# Designing a minibinder for coiled-coil domain-containing protein 25

The target is coiled-coil domain-containing protein 25 from Aculeata.

Target sequence: MVYYFTSEVVQPSVTLFMGVDQYENDDLIKWGWPEDVWFHVDKYSSAHVYLRLRLGQTIDDIPSVVLEDAAQLVKANSIEGNKMNDIDVVYTMWSNLKKTPGMEIGQVGFHKDKDVRKIHVAKRINTVVNRLNKTKRSEQVNLRSEREQRDRNEREDKKRLLREQKEREKAEEKRRKEEAEMRSYNSLFNTSNMTSNVENSGYDSDDFM

Starting binder: WRAELRRLARIDVGAATLDQAREYMRFLERAFIMGEPTDEEEDEIIRLYVAFKEQVRRLLEAAQ

Backbone model:
């Protein structure tokens, strides 16, 4: 079971979600998305909260008010961290999380320690936590099926974009050919126009008047 | 879950096996996140969680 929350401090709103115990947390790591950003209270047992980025966003694109929402949510739902002051929350891309066969359940490492970010949380801010809790919903989610559908959608989007690129290239080639024909026509027209003007002027000059 | 919390509060933490301590920690995590505990219940859940977490640490060290 996964709890979902919505941060509406920005538009479009941001989806946050978390597991309910360390076993669900391991499943969320196993079936995470490349767009997921993982949040955890540093140094202590903690909930795992995820922020799902929109396509094209990077971890650096997260607005500070959304970072605060995620940090407050993970702190409030961390069994050890909830009542602590002056704690750090760490966050990193799902792809940076490392699980090896020898790890205990709930344990997580990092592929690159340098890619782990940190935000300081001085204290729980109840207005933030309460606002997020009003959006809370629980879902029984087939995490594997959701990830497989995300992957299928990505493949179909790539195919669609490739087709669109080929159509733009074809249209651009057609436009270049039409411009080249127009320049050729304008060159012939200018030559014909000068010949016609000379003949026309000859006839008109006979009219005095 | 409140009845189970009271039961865990009476258990000798040092007598818990590794599997028992892990099971109790999972229960306490779920109670904290899903149980809507009162402030007093939260304090008890946290105290027990930390105690069983320390027991797990001790047992893993002893197995070296």

Every structure and effect described here comes from computer prediction, with nothing measured in the lab.

## Helix 2 and its neighbors

Does E29I reduce the binder's affinity for the target? In the starting design, our first reference, E29 on helix 2 rests against target Q22 and hydrogen-bonds to its backbone.

Result: No, predicted affinity stays about level, and the reference stands. I29 only grazes target V20, D21, Q22 and I79. The hydrogen bond disappears, which suggests that it was worth little.

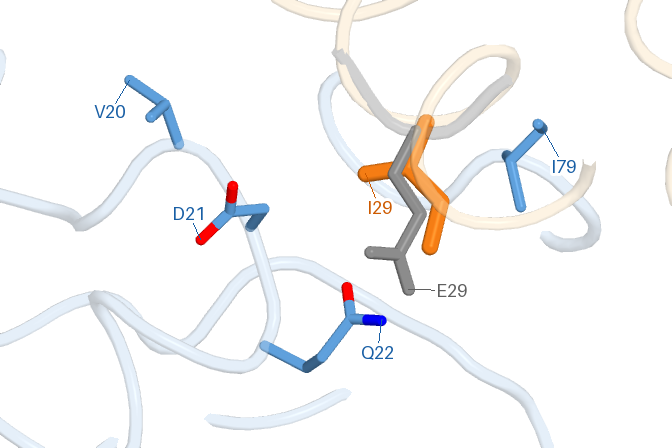
E29I beside target V20, D21, Q22 and I79, with the old side chain in gray, the new one in orange and the target in blue. Only one of the repeated predictions is pictured each time, with dashes for its possible hydrogen bonds; the description keeps to bonds found in a majority of the models.

Good or bad for binding: R22E/F32L/I45L? Binder R22 forms a salt bridge with target E104, and F32 lies against target N77, S78, I79 and N82. Binder I45, on helix 3, also touches I79.

Result: Bad, by prediction, so the mutant is dropped. E22 finds no stable partner, L32 loses N82, and L45 hardly reaches I79. Binder R26 also lets go of target D21 and Y23. Charge reversal and looser packing could both hurt, but their effects can't be separated here.

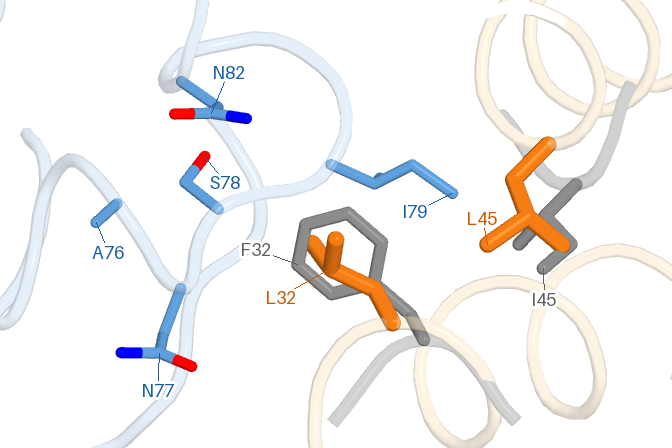
F32L and I45L with target A76, N77, S78, I79 and N82.

Were the binder to carry E29Y, how would it fare against the reference? This again replaces the glutamate that contacts target Q22.

Result: Likely better, and this mutant becomes the reference. In the model, Y29 lies across target V20, D21 and Q22 and hydrogen-bonds to N25, while binder I33 picks up target N77. A broad ring with a polar tip probably fills this partly polar site better than glutamate or isoleucine can.

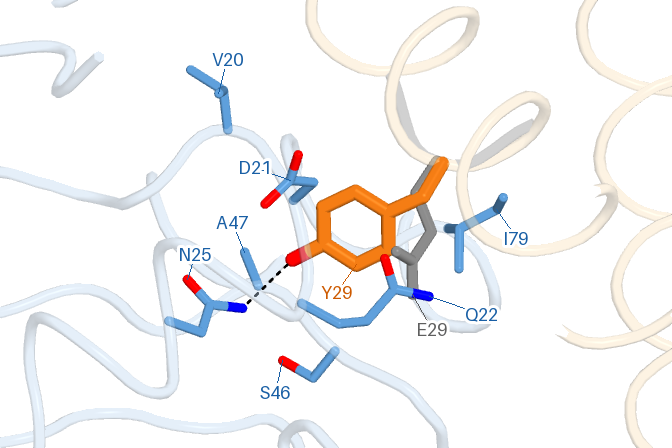
E29Y among target V20, D21, Q22, N25, S46, A47 and I79.

How does R26K rate as a change to binding? Binder R26, on helix 2, leans on target D21 and Y23 and makes a salt bridge with D21.

Result: Harmful, the prediction says, so arginine stays. K26 touches only target Q22, and binder Y29 loses its hold on V20, Q22 and N25. Lysine keeps the charge but lacks arginine's flat tip, and the cost may come partly from unsettling the nearby tyrosine.

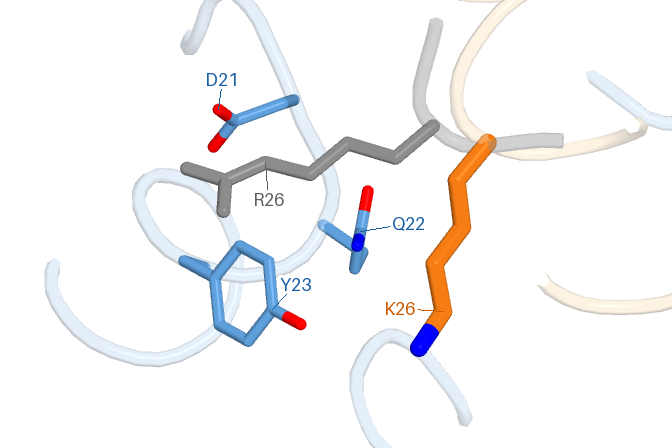
R26K next to target D21, Q22 and Y23.

Is M34Q an upgrade? Binder M34, on helix 2, sits against target Y3 and V20.

Result: No, more of a predicted sidegrade, and the reference is unchanged. Q34 touches the same residues. Glutamine is about as long and flexible as methionine, so the site appears to tolerate a polar tip on a similar shape.

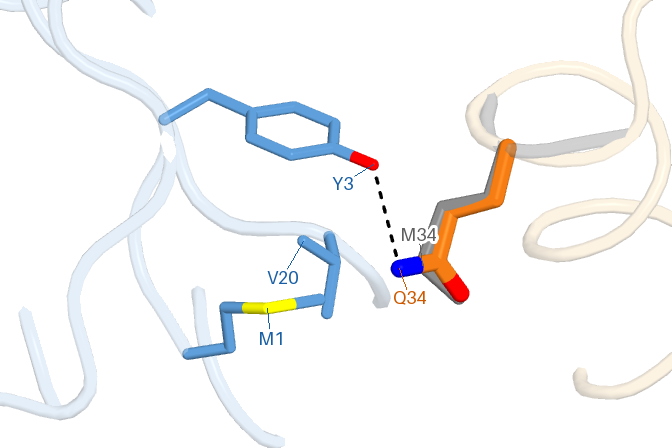
M34Q near target M1, Y3 and V20.

## Helix 3 and the loop leading into it

Say we engineer E42M into the binder: gain, loss or no real change? E42, on helix 3, lies along target K83 and forms a salt bridge with it.

Result: No real change is predicted, and we keep E42. Methionine still rests on K83, without the charge pairing. That bridge may be dispensable because binder D43 also pairs with the lysine.

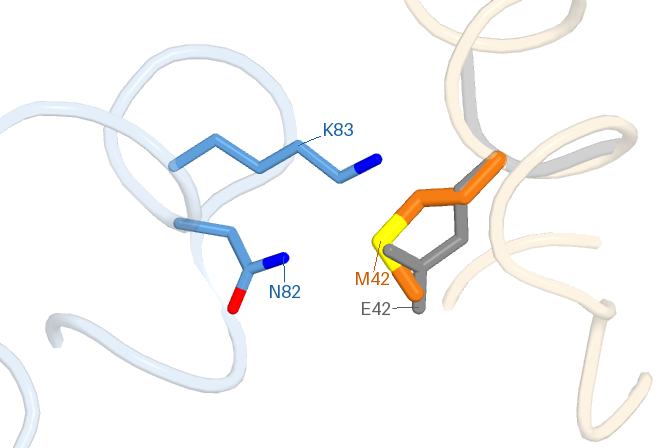
E42M beside target N82 and K83.

Does I46H weaken binding? Binder I46, on helix 3, contacts target I79.

Result: No, it strengthens predicted binding and gives us a new reference. H46 reaches both I79 and K83, and its flat, polar ring plausibly suits a spot where a hydrophobic residue meets a charged one. Elsewhere, binder Y29 gains target S46 and binder Y49 gains target E80. Binder R26 trades target D21 and Y23 for Q22, so its salt bridge seems not to be essential.

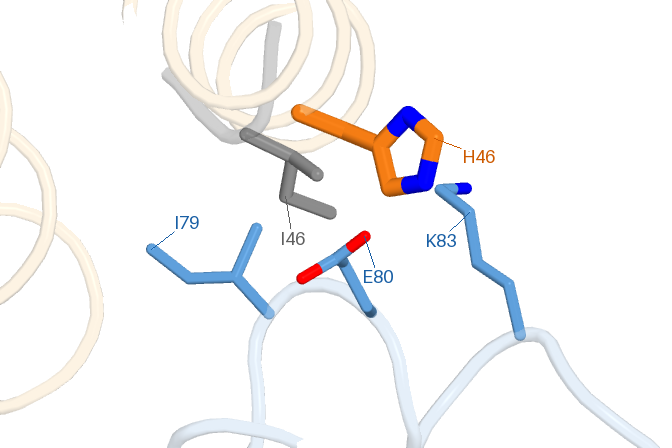
I46H with target I79, E80 and K83.

Is T38D good or bad for binding? Binder T38 sits in the loop before helix 3 and has no lasting contact with the target.

Result: Neither, as modelled, and T38 stays. D38 is also out of contact, which probably explains why the added charge matters so little.

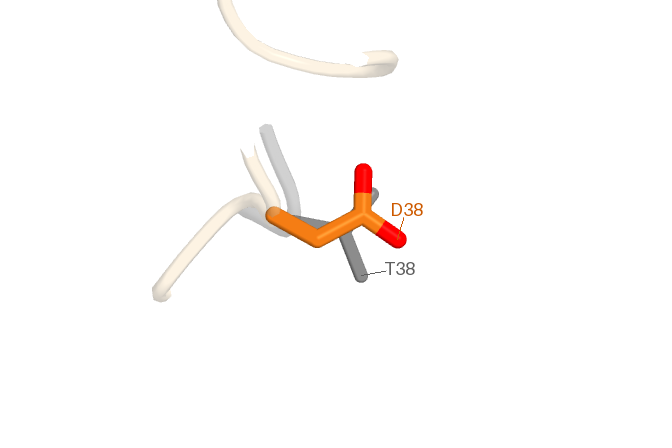
T38D, with no target residue close enough to draw.

## Side chains facing target V20 and I79

How would a binder carrying F32V compare with the reference? Binder F32 spreads over target N77, S78 and I79.

Result: Likely worse, so it is set aside. In the model, V32 keeps only I79, while binder I33 loses target N77 and binder V50 loses target E80. New hydrogen bonds from binder Y29 and I33 don't make up the difference. Valine is probably too short to cover what the ring did.

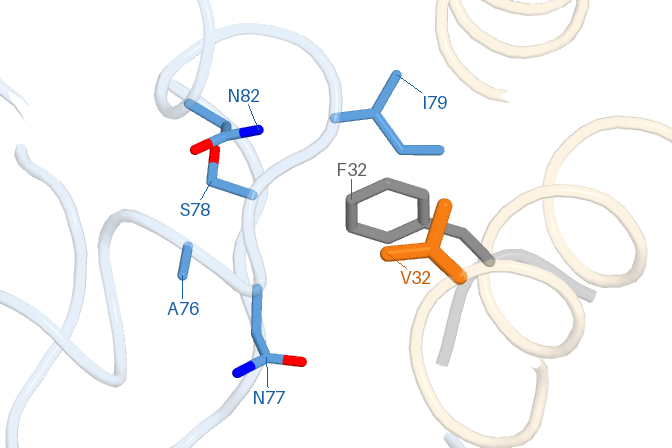
F32V facing target A76, N77, S78, I79 and N82.

And how does F32Y rate? It adds a hydroxyl to the same ring over target N77, S78 and I79.

Result: Neutral, going by the prediction, so F32 remains. Y32 preserves the packing and adds hydrogen bonds to target N82 and the backbone of A76. The ring seems to be what matters, and the new bonds may merely replace ones made to water.

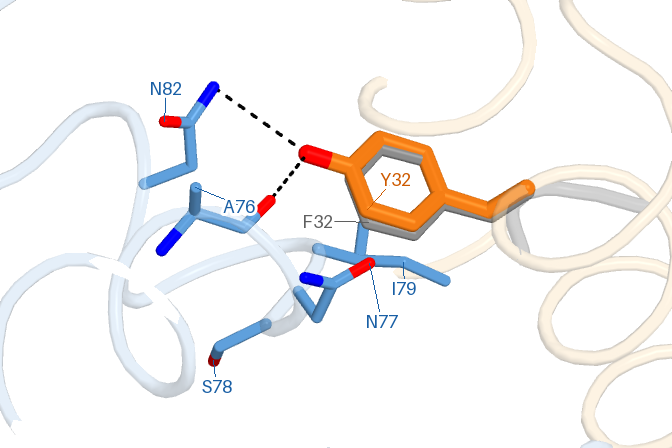
F32Y facing target A76, N77, S78, I79 and N82.

Is M34F an upgrade? In the current reference, binder M34 touches only target V20.

Result: No, it is a large predicted downgrade and is discarded. F34 contacts target Y3, V20 and D21, but neighboring binder I33 loses V20. A rigid, bulky ring may crowd a site that accepts the slimmer methionine and glutamine. Touching more residues need not mean fitting better.

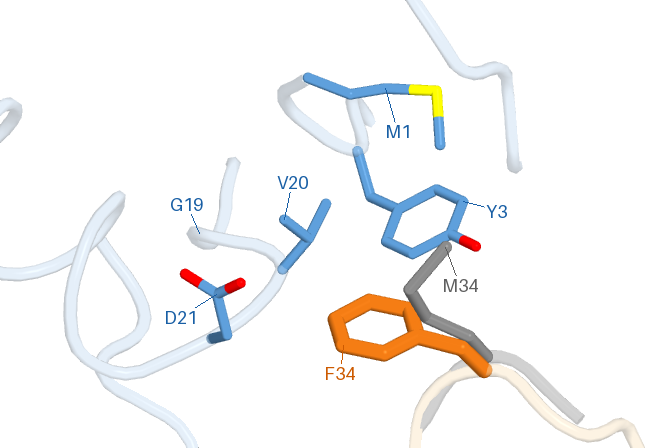
M34F among target M1, Y3, G19, V20 and D21.

Suppose we put I45T into the binder: gain, loss or no real change? Binder I45 rests on target I79.

Result: A predicted loss, so isoleucine stays. T45 only brushes I79. Threonine is branched like isoleucine but smaller and more polar, which likely makes it a poor partner for a hydrophobic side chain.

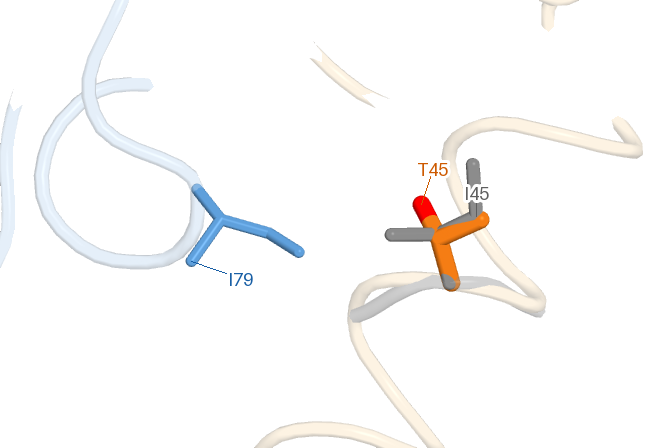
I45T opposite target I79.

Does R30N/D43M/I45P lower affinity? Binder R30, on helix 2, forms a salt bridge with target D21, and D43 forms one with target K83. Binder I45 contacts target I79.

Result: Yes, predicted affinity falls sharply, and the reference stands. N30 touches D21 and hydrogen-bonds to target Q22, but the salt bridges are gone. M43 and P45 scarcely reach their partners, and binder M34 loses target V20. Proline may also distort helix 3, though no single change can be blamed.

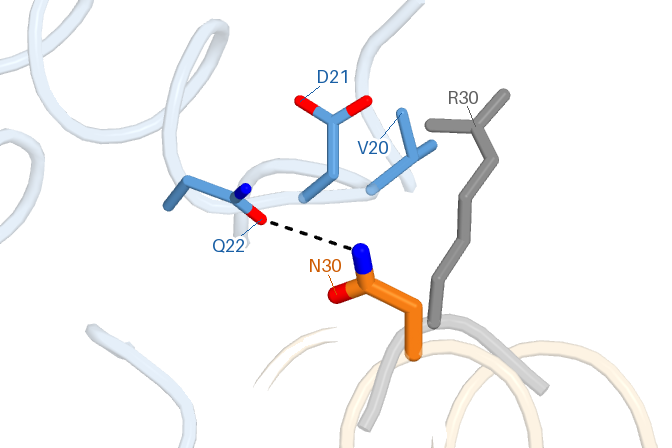
R30N beside target V20, D21 and Q22.

## Position 34 and the binder's outer surface

Good or bad for binding: A3E/A15E/M34Q? Binder A3, on helix 1, and A15, in a loop, have no steady target contact. M34 rests on target V20.

Result: Good, as computed, and all three changes enter the reference. Q34 keeps V20 and hydrogen-bonds to its backbone, while binder Y29 gains hydrogen bonds to the backbones of target S45 and I79. Neither new glutamate engages the target. M34Q alone was neutral in an earlier reference, so the contacts don't settle which change deserves the credit.

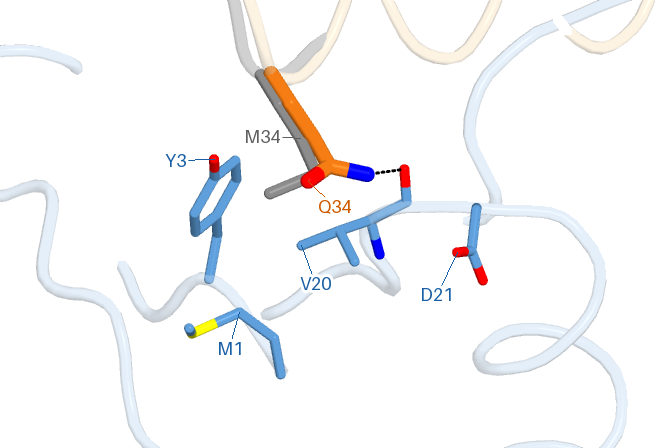
M34Q near target M1, Y3, V20 and D21.

Were this binder to carry T38D, how would it fare? The loop threonine still has no stable partner on the target.

Result: Likely on par with the reference, which we keep. D38 again stays clear of the target. In the model, binder Y29 shifts from target S45 and the I79 backbone toward D21 and N25, suggesting that it has alternative placements of similar value.

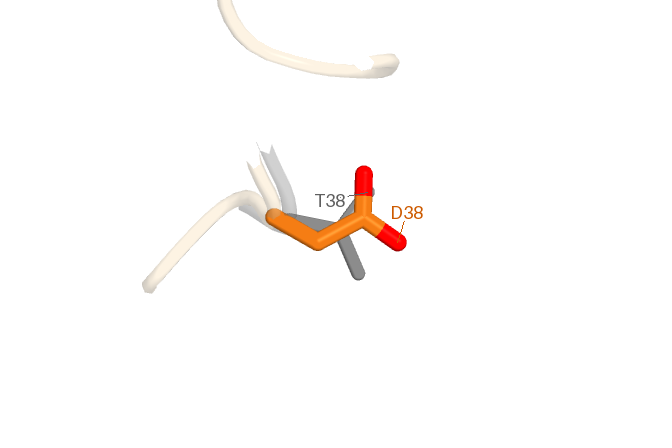
T38D, with no target residue near enough to show.

## What this target wants

The best design is the A3E/A15E/M34Q mutant, which also carries E29Y and I46H. It is predicted to bind far better than the starting design, with a confidently modelled interface.

Final binder: WREELRRLARIDVGEATLDQAREYMRFLYRAFIQGEPTDEEEDEIHRLYVAFKEQVRRLLEAAQ

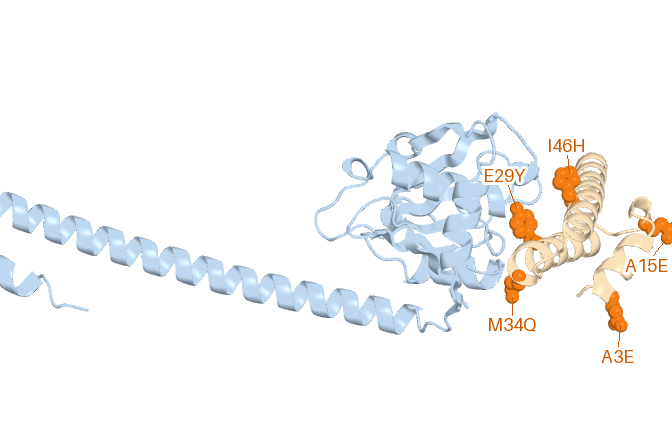
The final complex, with the target in pale blue, the binder in pale orange and the side chains that differ from the start as orange spheres.

The predictions favor a binder that surrounds target I79 and also reaches the loop around V20. Binder Y29, F32, I45, H46 and Y49 all meet I79, while I33 and Q34 cover V20. Tyrosine is the preferred residue tried at binder position 29, where it ends up hydrogen-bonded to the backbones of target S45, S46 and I79. Position 32 favors an aromatic ring, either phenylalanine or tyrosine. Isoleucine does best at 45, histidine beats isoleucine at 46, and 34 suits a slim, flexible methionine or glutamine.

Around that core, arginine is favored over lysine at binder position 26. The final model keeps salt bridges from binder R22, D43 and K53 to target E104, K83 and E80 respectively, though none is tested alone. Binder positions 38 and 42 tolerate the changes tried.

The predictions argue against a small side chain at 32, a small polar one at 45 and a bulky ring at 34. Proline within helix 3 is also a risk, although here it appears only alongside other changes.